# Editing a minibinder against a bacterial cyclic nucleotide-binding domain-containing protein

Target, a bacterial cyclic nucleotide-binding domain-containing protein: MGAKQISEHLDTLVFFSDFTAEEKAEVISFTLNFVSFREGDLIVQQDSNDPSLYIILDGEVELRKNEQPDVIISTLSTGSIFGTIPALRTSPRNKNVIAVKKSLILRLDRPMLDELNPAVINKFDVEFIKVLFRRVAEMNVKVAHERGEIGGIANAYGKIKDTLDKIPSLPEETRITSNLIYERLKNIQGPTE

Starting binder: MKKKLTKKEREQKELEDYIEEQIELAEAILDFFKRHGQSKEIIEVVEAILESLYITYKSIKNN

Computed backbone of the complex, before any changes:
């Protein structure tokens, strides 16, 4: 059954690990927001005006730009998140998102947000913040290794950590993750600076 | 000299593309939070993340 298979995917993803069975059932009830894509299907067109967030429940996608259609910019797989914003007047940063095999994706759009229980929305938002922190940590390690310019990056991340420490409503796991990222950046920067 | 991209140029482009991807996701999440009326404090977290990403992006583009 479709709902049973979706439920099994949610049960295996870290993103949903803090969701209760009732909260997962509410998410699954938005059946039109669970979309299957075949290999080669265009999921997001570059420069579209679709401000949605997408969670890959099962599968794999590639990011490509119209400017270099043969170049794979990135590959995202099960558990990854991507999103779009409306195109800007300047050179667009959005990319084409293409399924490279059969993929099941949850599309978080405005109608779903308008109907979701606020407590469930907050759980999505906490998980999005955790994903962003993880990505920033990966980026900063990569930049530090390739450029040796970690001082400014570490300082900017310190400001993020200070901001998080002032928000008591955030889960303790978010604060712990932030501290681990900050310590990782300090280790790359070196012992004296 | 007659090659499309040197190793250094490929690594630069990969880094730029990677940071752009993170900026796009953070901007999409910020827009998402604003659309459903997330608290100012939590929006400020995402704004701080974006500031960090913009600083990093500017740093690598200037070198």
């Amino acid at each position: 059954m479709g709902a049973k298979q979706i439920s099994e995917h949610l049960d295996t993803l870290v993103f949903f690990s803090d969701f209760t069975a009732e909260e997962k059932a509410e998410v699954i009830s938005f059946t039109l927001n669970f979309v299957s894509f075949r290999e080669g299907d265009l999921i997001v067109q570059q420069d579209s005006n679709d401000p949605s967030l997408y969670i890959i429940l099962d599968g794999e996608v590639e990011l490509r730009k119209n400017e270099q259609p043969d170049v794979i910019i990135s590959t995202l797989s099960t558990g990854s998140i991507f999103g779009t914003i409306p195109a800007l007047r300047t050179s667009p940063r959005n990319k084409n998102v293409i399924a490279v095999k059969k993929s099941l994706i949850l599309r978080l759009d405005r109608p779903m947000l308008d109907e979701l229980n606020p407590a469930v929305i907050n759980k999505f938002d906490v998980e999005f913040i955790k994903v962003l922190f993880r990505r920033v940590a990966e980026m900063n390690v990569k930049v530090a290794h390739e450029r040796g310019e970690i001082g400014g990056i570490a300082n900017a991340y310190g400001k993020i950590k200070d901001t998080l420490d002032k928000i008591p409503s955030l889960p303790e796991e978010t604060r712990i993750t932030s501290n681990l990222i900050y310590e990782r950046l300090k280790n790359i920067q070196g012992p004296t600076e | 000299m007659k090659k499309k991209l040197t190793k250094k140029e490929r690594e630069q482009k990969e880094l730029e593309d990677y940071i752009e991807e993170q900026i796009e996701l953070a901007e999409a999440i910020l827009d998402f939070f604003k659309r459903h009326g997330q608290s100012k404090e939590i929006i400020e977290v995402v704004e701080a993340i974006l500031e960090s990403l913009y600083i990093t992006y500017k740093s690598i583009k200037n070198n």

All structures and binding effects described here are model predictions, and experiments might show something different.

## Helix 1 and the target's nonpolar surface

Step 1 applies Glu21Lys/Ile29Leu to the starting binder, our initial baseline. In helix 1, Glu21 touches target Leu63 and hydrogen-bonds to target Ser74, while Ile29 rests against target Leu53, Phe128 and Leu132. The pair brings a large predicted loss. The binder can no longer be placed with confidence, so there are no new contacts to interpret. The charge reversal, the altered branching or both could be responsible.

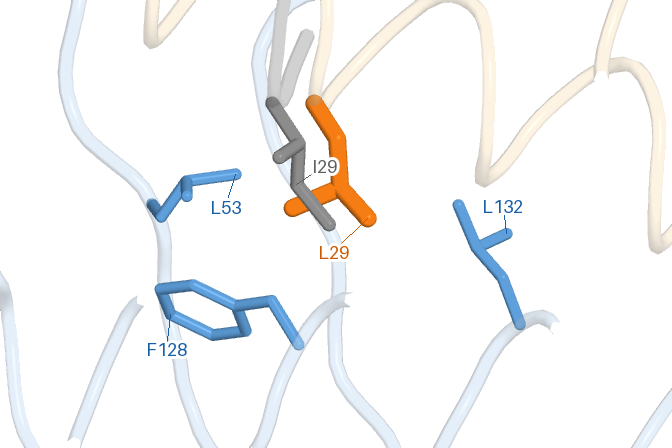
Ile29Leu near target Leu53, Phe128 and Leu132, with the old side chain gray, the new one orange and target residues blue. Here and below, any dashes link polar atoms that lie close in one sampled model; the text follows the consensus of the predictions, so the two can differ.

Step 2, Phe33Tyr, adds a hydroxyl to a helix 1 ring that lies against target Asp125, Phe128 and Ile129. It underperforms in silico. Tyr33 hydrogen-bonds to target Asp125 but loses target Ile129, and binder Phe32 loses target Phe128. The new bond probably does not repay the disturbed nonpolar packing.

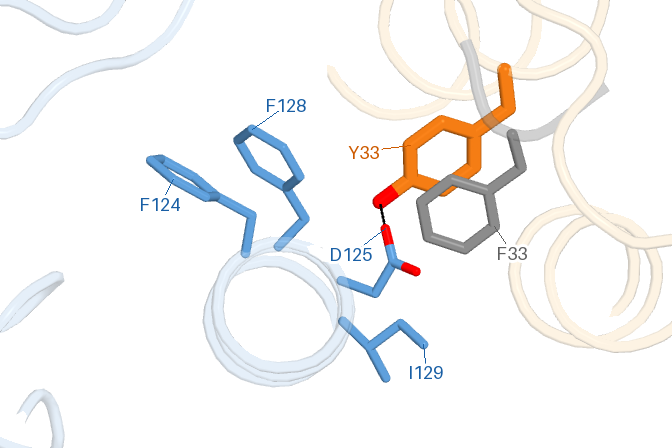
Phe33Tyr with target Phe124, Asp125, Phe128 and Ile129.

Step 3, Phe33Lys, replaces that same ring with a flexible, positive side chain. This edit is predicted to be deleterious. Lys33 forms a salt bridge with target Asp125 but leaves target Phe128 and Ile129, and binder Phe32 again loses its contact with the target ring. Together, these edits suggest that hydrophobic fit matters more here than pairing with the nearby acid. Phe33 stays.

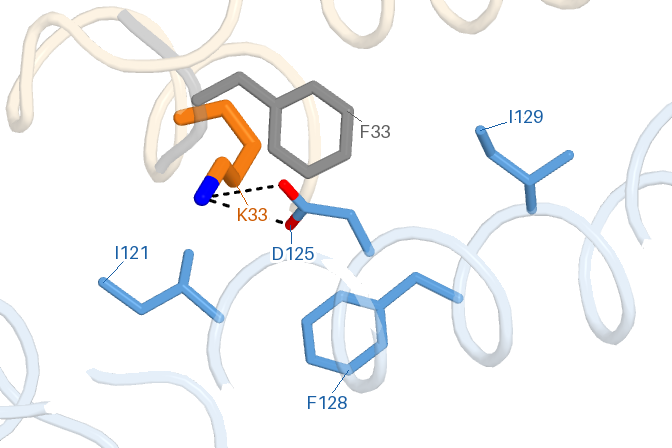
Phe33Lys with target Ile121, Asp125, Phe128 and Ile129.

## The charged and polar edges

Step 4 is Arg35Ser/Glu51Arg. Arg35, late in helix 1, touches target Pro51 and sits close to the like charge of target Arg110; Glu51, in helix 2, has no lasting target contact. The result is a predicted gain, and both edits enter the baseline. Ser35 lies against target Arg110, which now forms a salt bridge with binder Asp31, while Arg51 makes no lasting contact. Relief of charge repulsion is a plausible reason, though neither edit is tested alone.

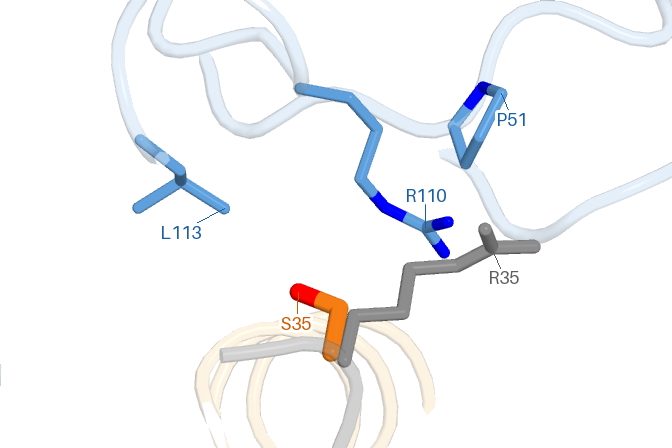
Arg35Ser with target Pro51, Arg110 and Leu113.

In step 5, Glu20Asp shortens a helix 1 acid that pairs with target Lys65 and touches target Arg93. The edit is predicted to be neutral, so Glu20 remains. Asp20 forms salt bridges with target Arg89 and Lys95 instead. With several positive groups within reach, one pairing may serve as well as another.

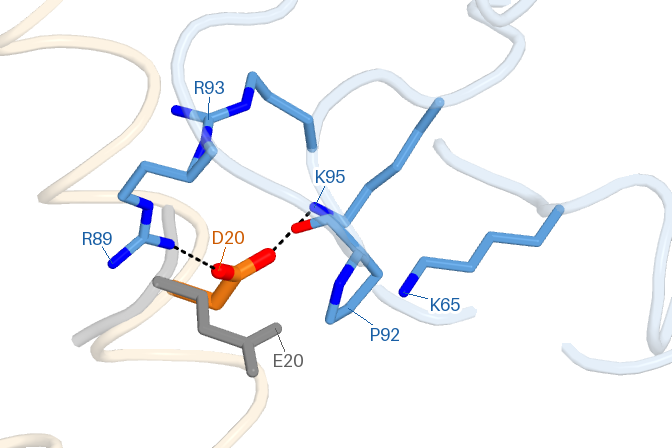
Glu20Asp with target Lys65, Arg89, Arg93 and Lys95.

Step 6 makes the same shortening one turn along, Glu24Asp. Glu24 touches target Arg93, hydrogen-bonds to the backbone of target Asn94 and pairs with target Lys95. Expected affinity is about the same, and the baseline stands. Asp24 forms salt bridges with target Arg93 and Lys95, but the backbone bond goes, as do the salt bridges of binder Glu20 and Asp31. These changes appear to cancel out.

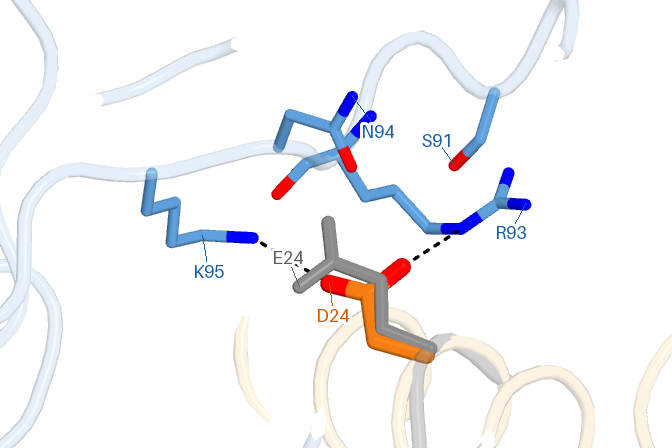
Glu24Asp with target Ser91, Arg93, Asn94 and Lys95.

Step 7, Asp31Trp, puts a large aromatic group on helix 1 in place of an acid that touches target Pro86 and pairs with target Arg110. It performs on a par with the baseline in silico and is not kept. Trp31 spreads over target Pro51, Ser52, Asp109 and Arg110, while binder Leu25 and Ala26 lose target Leu132. Added surface at the edge may be offset by the missing salt bridge and looser central packing.

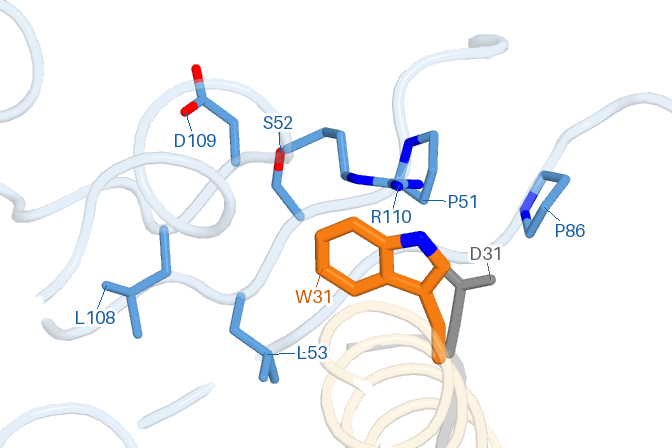
Asp31Trp with target Pro51, Ser52, Pro86, Asp109 and Arg110.

Step 8, Asn63Phe, alters the binder's C-terminal residue, which has no persistent contact with the target. No appreciable change is predicted, and Asn63 stays. Phe63 does lie against target Arg147. Aromatic rings can pair well with arginine, but such a contact may be worth little at a mobile chain end.

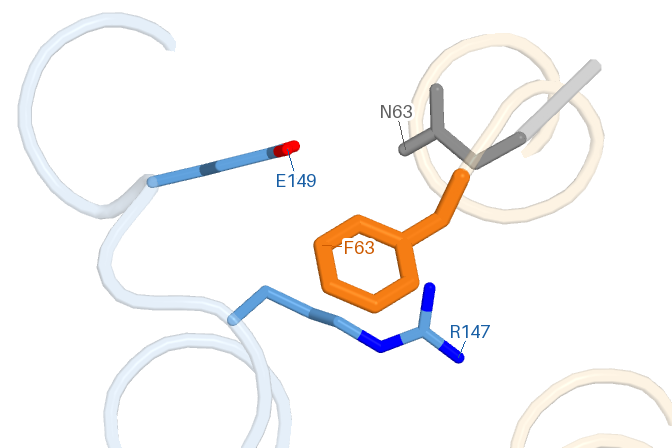
Asn63Phe with target Arg147 and Glu149.

## Around the turn between the helices

Step 9, Gln38Leu, falls in the binder's connecting loop, where Gln38 hydrogen-bonds to target Asp125. The edit is expected to reduce affinity sharply and is dropped. Leu38 still touches target Asp125 but has no side-chain hydrogen-bond donor, and binder Leu25 and Ala26 lose target Leu132. Covering a carboxylate with a hydrocarbon while removing one of its partners is likely to be costly.

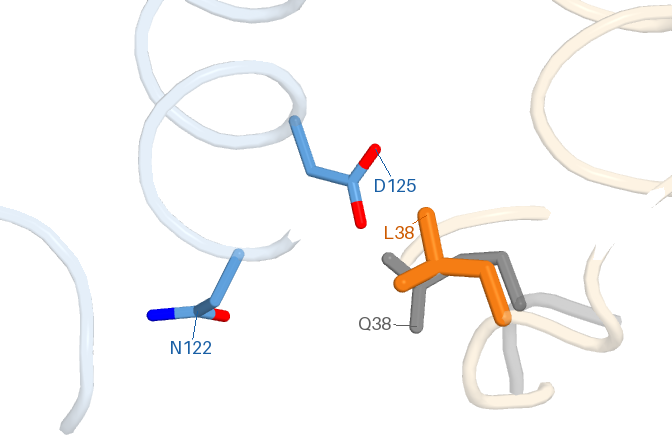
Gln38Leu with target Asn122 and Asp125.

Step 10 is Ile42Tyr, near the start of helix 2, where the isoleucine touches target Leu170. It outperforms the baseline in silico and is carried forward. Tyr42 keeps that contact, extends to target Val126, Ile129 and Ile167, and hydrogen-bonds to target Asn122. The site seems to have room for a ring, with a polar partner for the hydroxyl. Compare binder position 33, where tyrosine gains a hydrogen bond but gives up nonpolar packing; here it adds both.

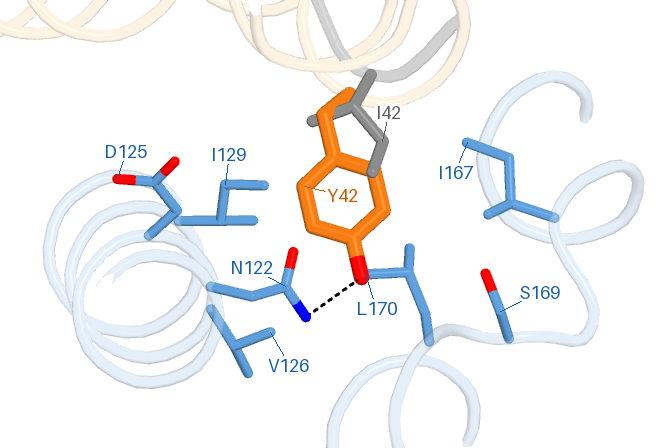
Ile42Tyr with target Asn122, Val126, Ile129, Ile167 and Leu170.

## The margin of helix 1

Step 11, Ser35Leu, enlarges a binder residue that now only grazes target Arg110 and Leu113. The prediction is essentially unchanged, so Ser35 remains. Leu35 rests on target Pro51 and Arg110, while binder Leu25 loses target Phe82. Serine and leucine faring alike fits the idea that avoiding a positive charge matters more here than size.

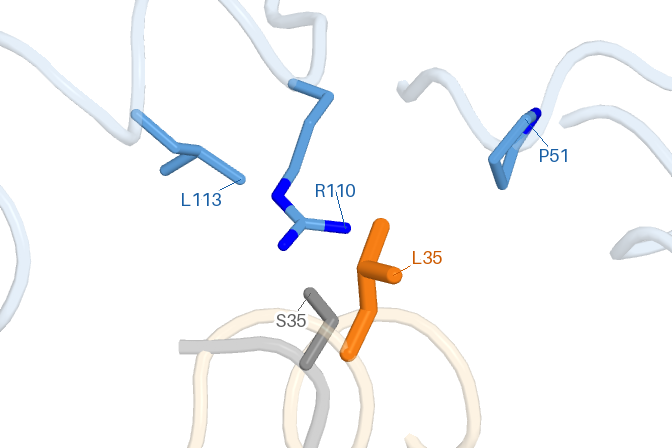
Ser35Leu with target Pro51, Arg110 and Leu113.

In step 12, Ile23Phe replaces a binder side chain that just brushes target Arg93. The edit is predicted to be neutral and is not retained. Phe23 makes fuller contact with that arginine, and binder Glu24 picks up target Ile85 and the backbone of target Asn94. The contacts do not explain why these additions bring no predicted benefit.

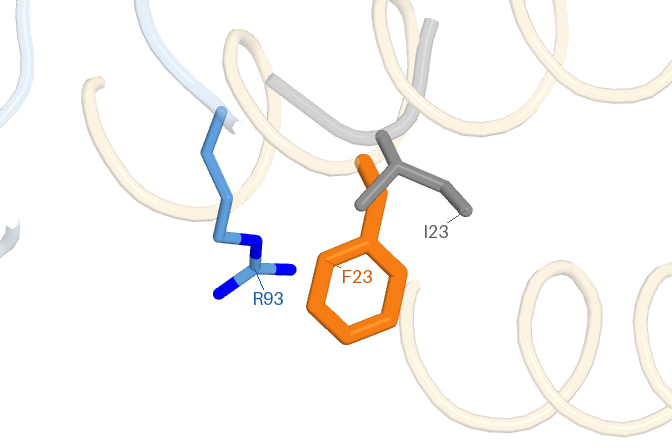
Ile23Phe with target Arg93.

Step 13, Glu27Leu, removes a binder acid that forms a salt bridge with target Arg93. There is neither a predicted gain nor a loss, and the baseline keeps Glu27. Leu27 hardly reaches the arginine. The salt bridge may contribute little, as is common when water competes for both charges.

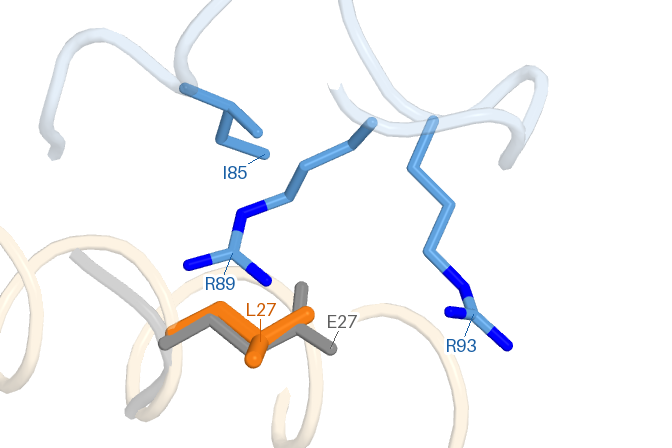
Glu27Leu with target Ile85, Arg89 and Arg93.

## The binding face of helix 2

Step 14, Val45Ala, trims a binder side chain that sits against target Ile129 and Leu164. It is expected to enhance affinity and joins the baseline. Ala45 only skims target Ile129, Thr163, Leu164 and Ile167, so added contact is not the explanation. Alanine favors a helix more than the β-branched valine does, and it may also ease crowding beside binder Tyr42, one turn away.

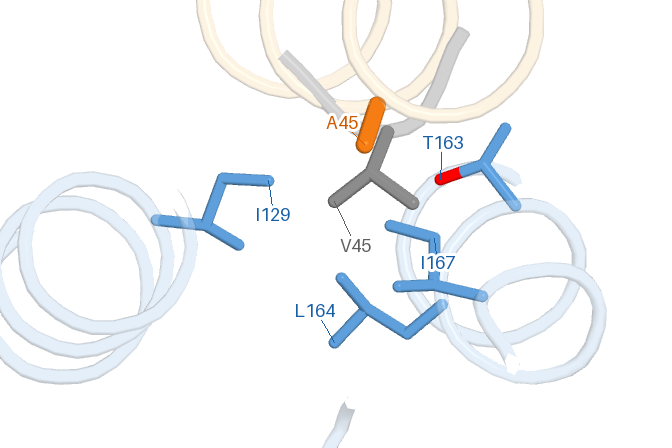
Val45Ala with target Ile129, Thr163, Leu164 and Ile167.

Step 15, Leu53Lys, introduces a charge where binder Leu53 meets target Val136 and Met139. It underperforms by a wide margin in silico, so the leucine stays. Lys53 keeps only target Met139, and binder Ser52 and Thr56 both lose their hydrogen bonds to target Asn140. An unpaired charge on this nonpolar patch probably pays for shedding water and unsettles its neighbors too.

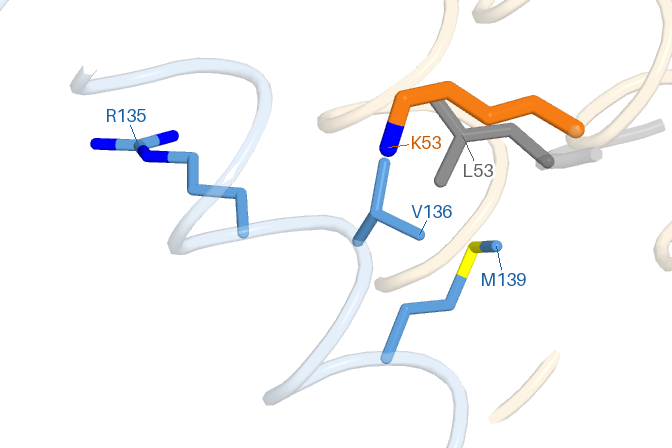
Leu53Lys with target Arg135, Val136 and Met139.

## The N-terminal stretch

Step 16, Lys8Arg, exchanges positive side chains early in helix 1, where Lys8 makes no sustained target contact. Predicted binding holds level, and the edit is set aside. Arg8 also stays clear of the target, which likely explains why the swap matters so little.

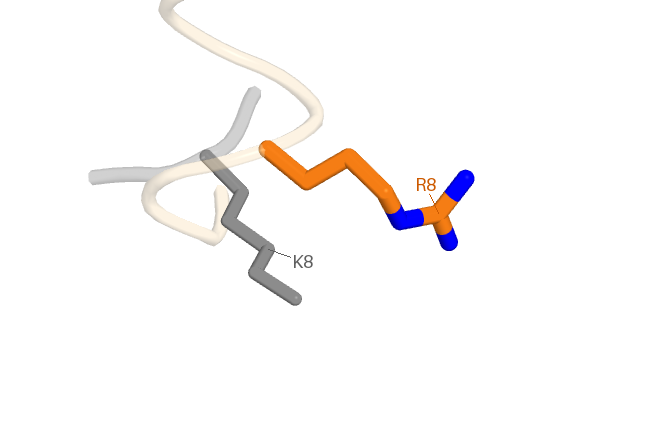
Lys8Arg, with no target residue near enough to be drawn.

## Where helix 2 meets the target's C-terminal region

Step 17 combines Tyr42Ile/Ile49Leu. By now binder Tyr42 hydrogen-bonds to target Asn122 and Ser169 and touches target Asp125, Val126, Ile129 and Ile167; binder Ile49 contacts target Leu132 and Ile160. The combination is predicted to be strongly deleterious, and neither edit is kept. Ile42 retains only target Ile129 and Ile167, and binder Gln38 loses a hydrogen bond to target Asn122. Leu49 keeps its partners and adds target Val136. Given step 10, removing the tyrosine probably accounts for part of the loss, but a cost from Leu49 cannot be excluded.

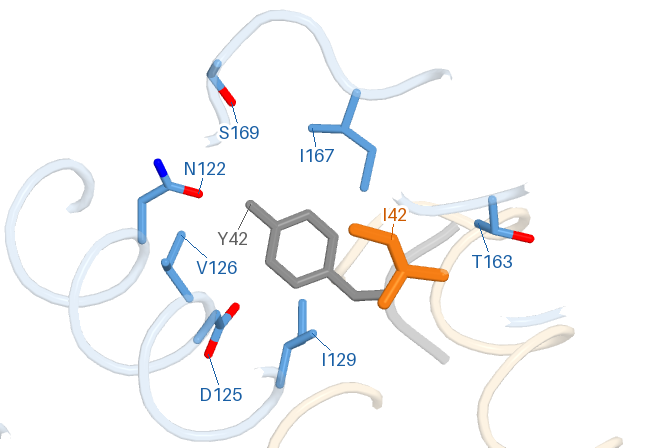
Tyr42Ile with target Asn122, Asp125, Val126, Ile129, Ile167 and Ser169.

Step 18, Ala48Tyr, places a bulky ring where a small binder residue lies against target Ile160. A predicted loss follows, so Ala48 remains. Tyr48 additionally reaches target Lys159 and Thr163, but binder Ser52 loses its hydrogen bond to target Asn140. The ring may hold helix 2 away from its preferred position.

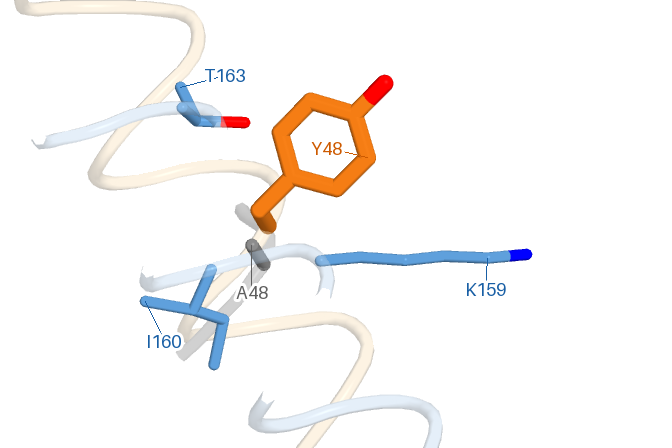
Ala48Tyr with target Lys159, Ile160 and Thr163.

## What this target wants from a binder

The best design overall is the baseline set at step 14, carrying Arg35Ser/Ile42Tyr/Val45Ala/Glu51Arg. It far outperforms the starting binder in silico, and its interface is predicted with confidence.

Final binder: MKKKLTKKEREQKELEDYIEEQIELAEAILDFFKSHGQSKEYIEAVEAILRSLYITYKSIKNN

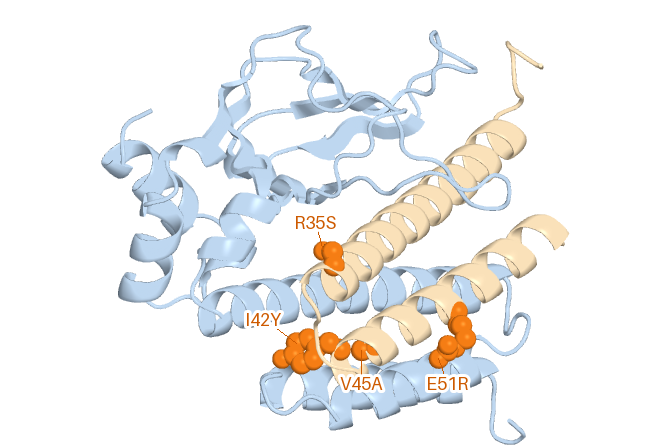
The final complex, with the target pale blue, the binder pale orange and side chains that differ from the start shown as orange spheres.

The predictions favor a hydrophobic center spanning both binder helices. Binder Leu25, Ile29, Phe32 and Phe33 cover a target surface that includes Leu53, Phe82, Phe128, Ile129 and Leu132. Binder Ile49 and Leu53 extend the cover to target Ile160, Val136 and Met139. Single edits support keeping phenylalanine at binder position 33 and leucine at 53; the other assignments rest mainly on modelled contacts.

Near the turn, the predictions favor well-placed hydrogen bonds: binder Gln38 toward target Asp125, and binder Tyr42, whose ring fills a nonpolar site while its hydroxyl reaches polar partners. Further along helix 2, alanine is preferred to the larger residues tried at positions 45 and 48.

The edges are more permissive. The edits tried at binder positions 8, 20, 23, 24, 27, 31 and 63 are all predicted to be neutral, and position 35 accepts serine or leucine, so an extra peripheral contact is no guarantee of a gain.

The predictions argue against a charge or hydroxyl at binder position 33, a charge at 53, a nonpolar replacement for Gln38, bulk at 48, and the pairs Glu21Lys/Ile29Leu and Tyr42Ile/Ile49Leu. More tentatively, they favor keeping positive charge away from target Arg110.